Researcher: This site on a RelE/ParE family type II toxin from Campylobacterales mixes greasy side chains with charged and amide groups on a largely helical surface. How does a nanobody cover the former while satisfying the latter?

Target: MTDYVLEFHPSALKELKKLDNQIQNFVIISIEIFINSYSVEYENEMVKSSKIKKLKGKWQGFFRLRLRNYRVIYEKIDNKLVIHIVRIAHRKEVY

Starting nanobody: EVQLVESGGGVVQPGGSLRLSCVASRITSRRLLMAWYRQTPGNQRDWLATINFLDTTNYADSVKGRFTVSRDNAKNTVYLQMNSLRPEDTALYYCRDEVYQYWGQGTLVTVSS

Modelled complex:
Amino acid sequence: MTDYVLEFHPSALKELKKLDNQIQNFVIISIEIFINSYSVEYENEMVKSSKIKKLKGKWQGFFRLRLRNYRVIYEKIDNKLVIHIVRIAHRKEVY
Amino acid sequence: EVQLVESGGGVVQPGGSLRLSCVASRITSRRLLMAWYRQTPGNQRDWLATINFLDTTNYADSVKGRFTVSRDNAKNTVYLQMNSLRPEDTALYYCRDEVYQYWGQGTLVTVSS
């Protein structure tokens, strides 16, 4: 049983704190459920369904998770079993 | 999996104060969104307050200004400070993990003279 640890970059915490309280809690619940269900197979299924996008170029190694009108950018630090959330932004603010 | 244990209930006079505690007995949840509810006999559980891991809080109108929710991450504890208690605050008080919908067993608060 391998559980990834959830970590937030300070900039992602600031972005999350700026969200309206209801959206803040929605994003928190959604991220926790995602992390608790996380596996490479689960992530691959979500990429196929366009819920997750594997980013390229200067964002190589990062992924973008879609949560309604919001996007969560994360990376995996596999040797530490960490999912590191680096951005939380409205879809119009994320490329 | 997660067991939530409330404590701090008791008998208090109108106008008095109590502090309830909610401790997770097994740490298998990150406890990112926690809430307090209360229930009187024959009624559904009423939501009172919510706190997330960023200390963002929300309150039901019936308790705003009288109740304060807080957390201590080092102790895996969420608190409910209840001030200016009234007889209608008499109830069984529960904490809940809002992500996984786990309930504690409840702690009884009785407000009477």

Modeller: We can take that mutant by mutant, comparing each with the running best. The structures are computed, so every effect on binding is a prediction rather than a measurement. Numbering runs sequentially along each chain, without an antibody scheme. Mutations always belong to the binder, and the residues they contact to the target.

Researcher: Start with L54F and Y100A. In CDR2, L54 rests on target L16 and K17, with a backbone hydrogen bond to K17. In CDR3, Y100 touches E32 and N36 and hydrogen-bonds to E32.

Modeller: That is a predicted loss, with no reliable placement of the binder. Alanine gives up a polar group, and phenylalanine may be too bulky, but either could be responsible.

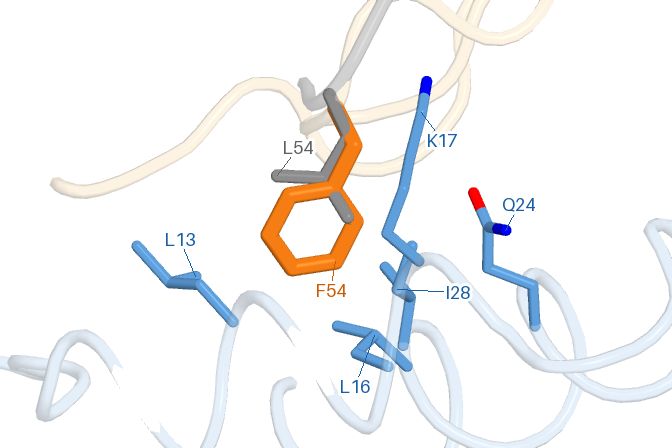
L54F, laid onto the earlier pose near target L16, K17 and Q24, with the old side chain gray, the new orange and target residues blue. Each close-up shows one of several predicted models, with close polar atoms joined by dashes; a bond that most other predictions lack is treated as absent in the text.

Researcher: What about L32F with Y100R? The binder's L32, in CDR1, lies against target I28 and E32, while Y100 bonds to that glutamate.

Modeller: The mutant comes out behind in the prediction, and its pose is uncertain. Arginine could in principle pair with the glutamate, but complementary charge evidently does not suffice in this combination.

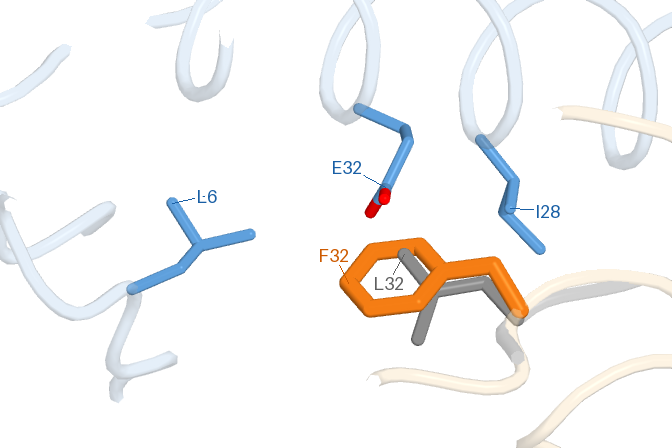
L32F beside target L6, I28 and E32.

Researcher: And R30Y with N52F? R30 in CDR1 touches target L6 and forms a salt bridge with E32. N52 in CDR2 hydrogen-bonds to Q24 and N25 and touches I28.

Modeller: The predicted effect is negative, and no dependable pose emerges. Tyrosine lacks the charge and phenylalanine the amide, so both plausibly leave polar target groups unsatisfied.

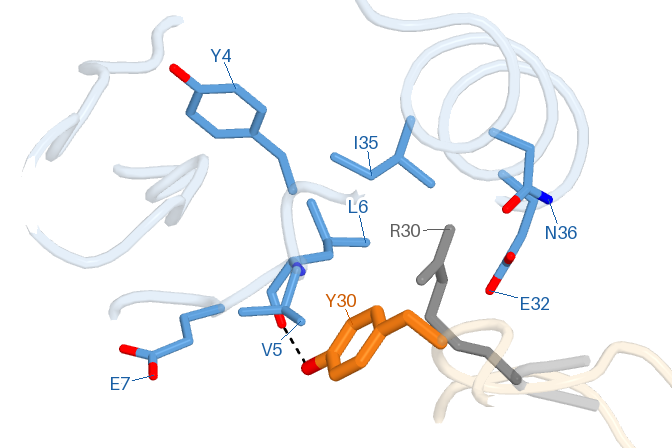
R30Y near target L6, E32, I35 and N36.

Researcher: Take L32Y and N52T, changing the leucine on target I28 and E32 and the amide bonded to Q24 and N25.

Modeller: This is a predicted loss, with the docking unresolved. Threonine may be too short to replace the amide, or the ring may fit poorly where leucine sat.

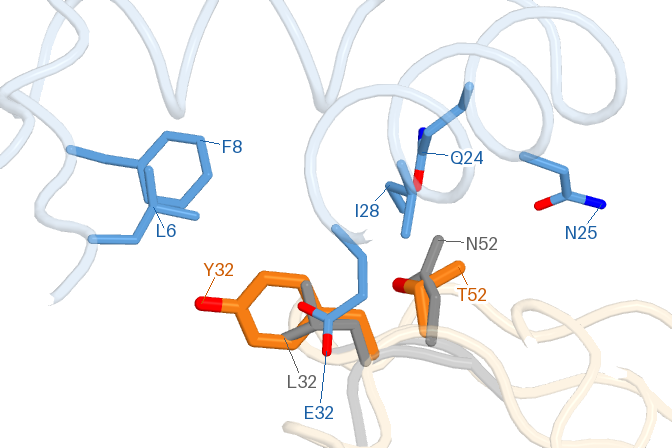
L32Y and N52T around target Q24, N25, I28 and E32.

Researcher: How do T56H and N58G fare? Both CDR2 residues touch target N21. T56 hydrogen-bonds to K17 and Q24, and N58 to N21.

Modeller: They come out behind in the prediction, without a trustworthy pose. Histidine may be too large for threonine's niche, while glycine could loosen the backbone.

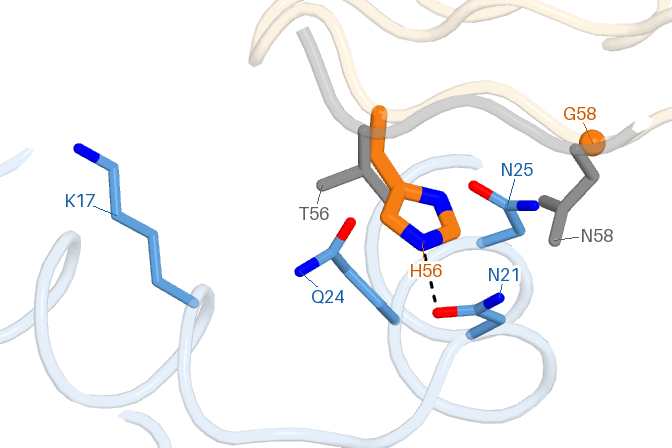
T56H and N58G near target K17, N21 and Q24.

Researcher: Consider T28S with Y100N. The binder's T28 in CDR1 has no lasting contact, and Y100 lies against target E32 and N36, bonding to E32.

Modeller: The pair gives a predicted gain and becomes the running best. N100 hydrogen-bonds to both E32 and N36, while S28 stays unengaged and binder L54 loses its backbone bond to K17. A compact amide probably suits these polar partners, although it is not tested alone.

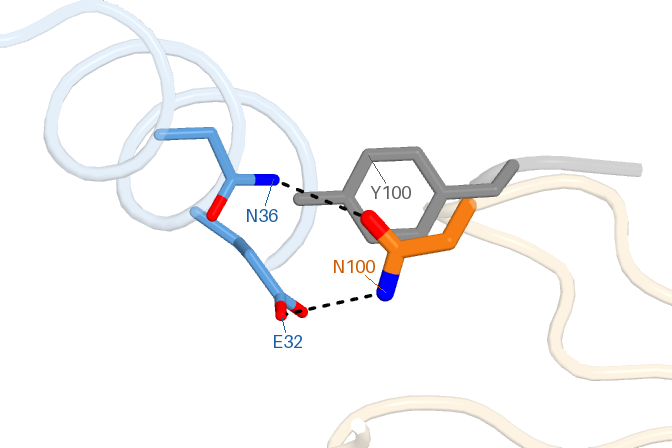
Y100N beside target E32 and N36.

Researcher: What of L54I and Q101G? L54 now touches target L16, K17 and Q24, whereas Q101 in CDR3 has no regular partner.

Modeller: The predicted effect is positive, so both carry forward. I54 keeps L16 and K17 but drops Q24, and G101 makes no steady contact. The contacts do not explain the gain.

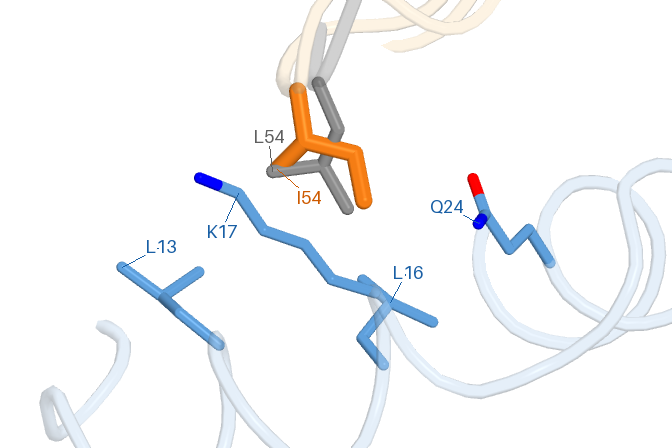
L54I near target L16, K17 and Q24.

Researcher: Then T56S with N58F? T56 touches target N21 and hydrogen-bonds to Q24, and N58 bonds to N21.

Modeller: Here the predicted loss is large, and the binder's position is unclear. Serine keeps the hydroxyl but sheds a methyl that may aid packing, and phenylalanine brings a greasy ring to a polar patch.

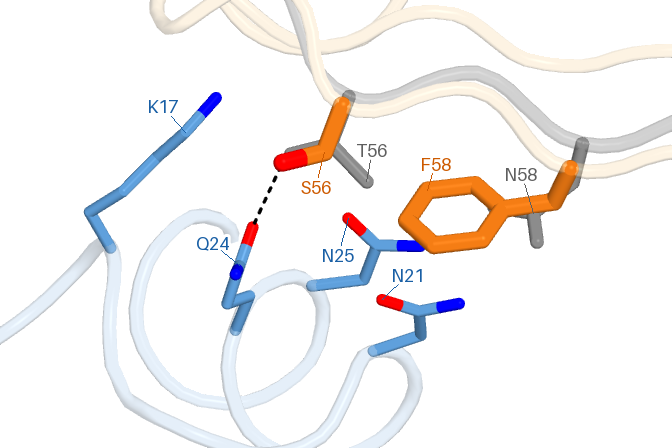
T56S and N58F around target N21, Q24 and N25.

Researcher: Suppose we combine L33M and I54F. L33 in CDR1 sits on target N25 and I29, and I54 on L16 and K17.

Modeller: That comes out far behind in the prediction, with no convincing pose. Both mutants carrying F54 lose, hinting that a ring fits badly there, though flexible methionine could also contribute.

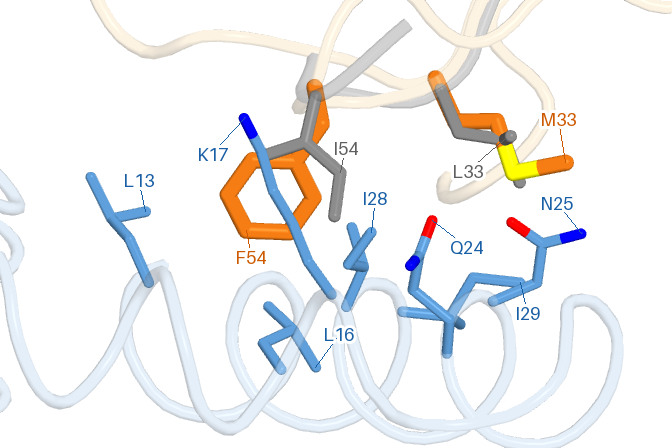
I54F and L33M near target L16, K17, N25 and I29.

Researcher: What happens with D55G and N58D in CDR2? D55 has no steady contact, and N58 hydrogen-bonds to target N21.

Modeller: We get a predicted gain and a new running best. Neither new residue holds a steady contact, but binder R30 now reaches target I35. Glycine may let the loop settle differently, though that is conjecture. The N21 bond appears dispensable.

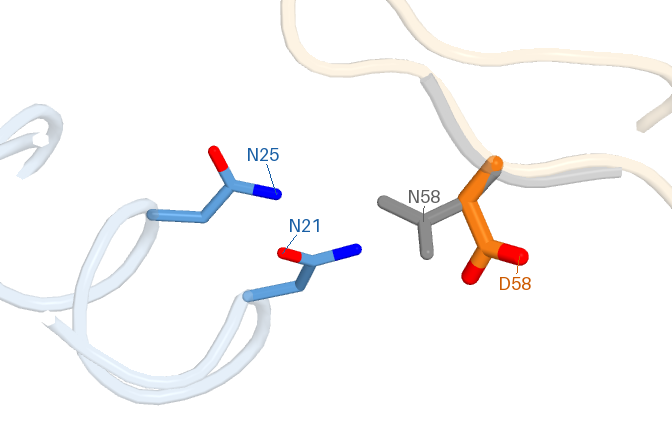
N58D beside target N21 and N25.

Researcher: Now L32T, L33I, D97R and V99M. Binder L32 touches target I28 and E32, with a backbone bond to E32, and L33 touches I29. In CDR3, D97 sits near the like-charged E32, and V99 touches I29 and E32.

Modeller: The predicted effect is strongly negative, and the pose is undetermined. Reversing the charge looks sensible electrostatically, but reshaping the nonpolar contacts at the same time may outweigh any benefit.

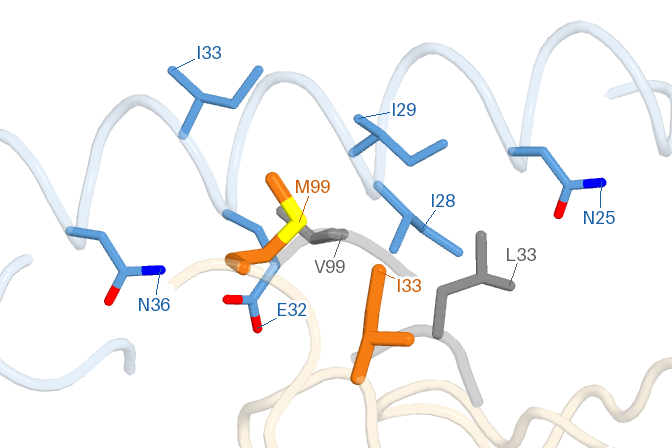
V99M and L33I near target I28, I29 and E32.

Researcher: And F53V with V99R? F53 in CDR2 covers target F8, L13, L16 and I28, while V99 lies on I29 and E32.

Modeller: A large predicted loss follows, with no credible docking. Valine may be too small for that hydrophobic patch, and arginine could put charge against I29.

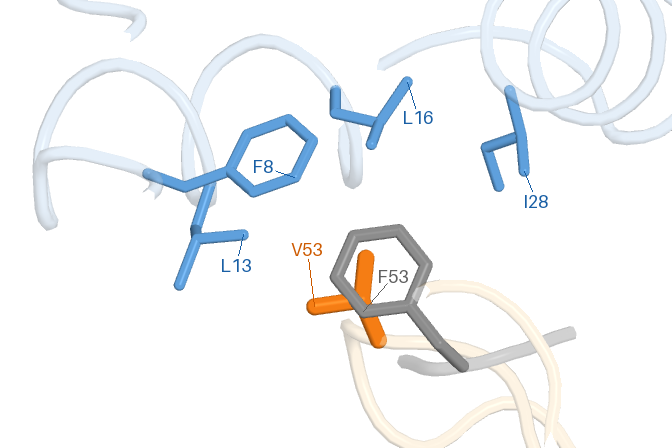
F53V facing target F8, L13, L16 and I28.

Researcher: How about R30A, L32I, L33N and N100T? R30 now hydrogen-bonds to target N36 and the Y4 backbone and touches I35. The leucines cover target I28, E32 and I29, and N100 bonds to E32 and N36.

Modeller: This mutant comes out far behind in the prediction and lacks a settled pose. Alanine cannot make arginine's side-chain bonds, and asparagine is a poor partner for I29, but no single cause can be separated.

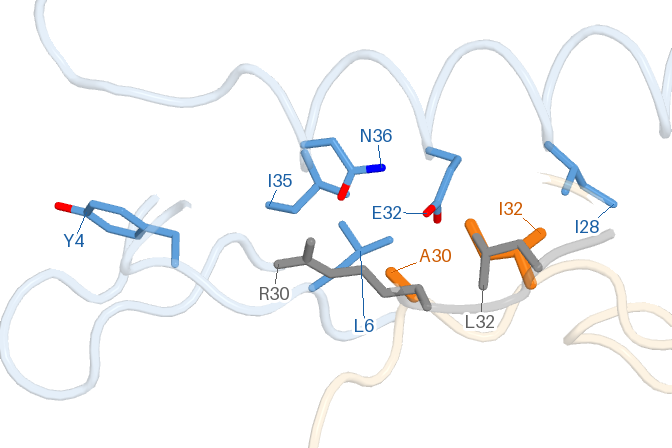
R30A and L32I near target Y4, I28, E32, I35 and N36.

Researcher: Take R30V, R31Y, T57I and N100Y. R30 and N100 hold those same contacts. R31 in CDR1 only grazes target E32, and T57 in CDR2 grazes N21.

Modeller: The predicted effect is negative. V30 disengages, while Y31 and I57 remain marginal. Y100 touches target I33 and bonds to N36, but not to E32. Binder L33 regains N25 and D58 bonds to N21, apparently too little to offset the missing polar links.

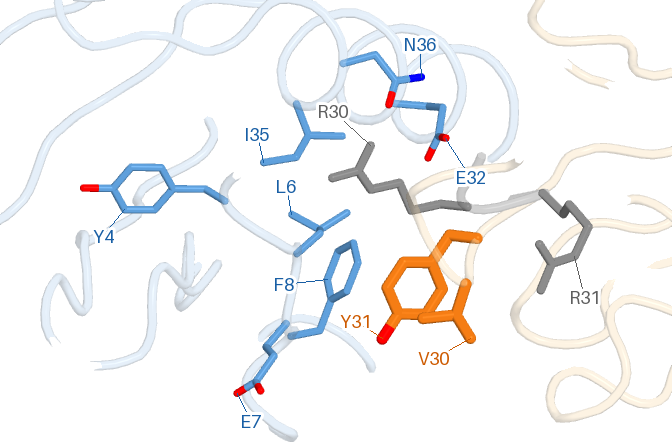
R30V and R31Y near target Y4, E32, I35 and N36.

Researcher: What about S28T, F53L, I54L and V99I? Binder S28 has no steady partner. F53 covers target F8, L13, L16 and I28, I54 touches L16, K17 and Q24, and V99 touches I29 and E32.

Modeller: The mutant comes out ahead in the prediction and becomes the running best, with the starting residues restored at 28 and 54. L53 touches only F8 and I28, and the other mutated positions keep the contacts they had. Isoleucine may fill the space at 99 better, but the contacts leave the gain unexplained.

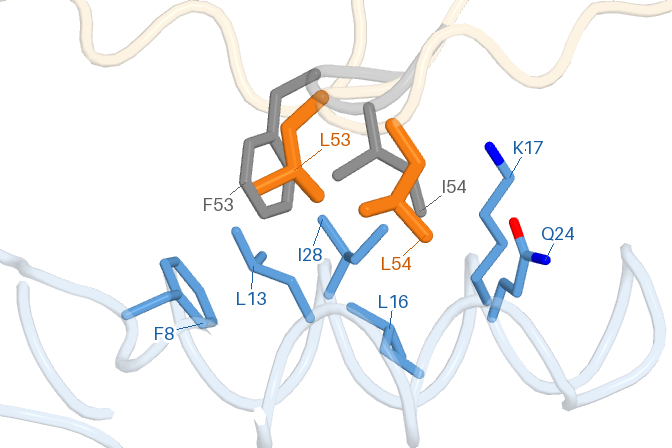
I54L and F53L around target F8, L16, K17 and I28.

Researcher: And L32Y with N100R? Binder L32 lies on target I28 and E32, and N100 bonds to E32 and N36.

Modeller: The predicted loss is large, with the placement in doubt. Both mutations appeared in earlier losing pairs, suggesting that these positions tolerate bulk poorly in this form, though neither is isolated.

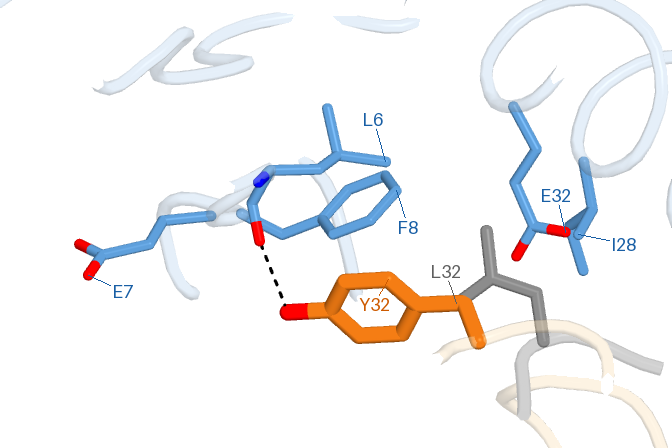
L32Y beside target L6, I28 and E32.

Researcher: What about R30K and T56S? R30 forms a salt bridge with target E32, bonds to N36 and the Y4 backbone, and touches L6 and I35. T56 touches N21 and bonds to Q24.

Modeller: Conservative as they look, their predicted effect is strongly negative, and no firm pose results. Lysine keeps the charge but probably cannot span the partners that arginine's broad guanidinium reaches. Threonine's missing methyl may also matter.

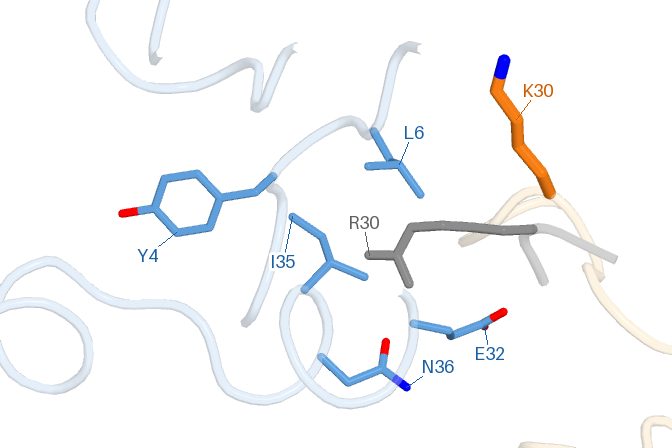
R30K near target Y4, L6, E32, I35 and N36.

Researcher: Which design is best overall?

Modeller: The one carrying F53L, D55G, N58D, V99I, Y100N and Q101G. It comes out far ahead of the start in the prediction, with a confidently modelled interface.

Final nanobody: EVQLVESGGGVVQPGGSLRLSCVASRITSRRLLMAWYRQTPGNQRDWLATINLLGTTDYADSVKGRFTVSRDNAKNTVYLQMNSLRPEDTALYYCRDEINGYWGQGTLVTVSS

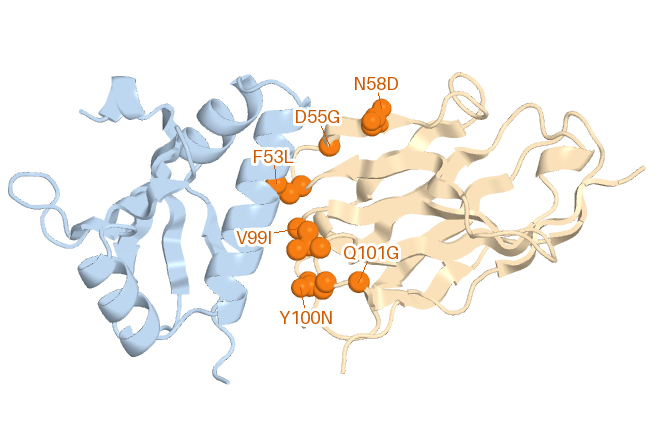
The final complex, with the target pale blue, the binder pale orange and side chains that differ from the start as orange spheres.

Researcher: So what does this target want from a binder?

Modeller: The predictions favor aliphatic packing bordered by well-fitted polar groups. Binder L32 and L53 cover target I28, with L53 also reaching F8. L33 and I99 cover I29, and leucine or isoleucine at 54 lies along L16 and K17.

For the polar contacts, they favor arginine at 30 and asparagine at 100, both engaging target E32 and N36. Asparagine at 52 serves Q24 and N25, and threonine at 56 serves Q24. Binder D97 remains near the like-charged E32, an unresolved question.

They disfavor mutants with rings at binder 32 or 54, valine at 53, arginine at 99 or 100, or replacements for R30, N52 or T56. Since every mutation comes with others, these are patterns across combinations rather than verdicts on single residues.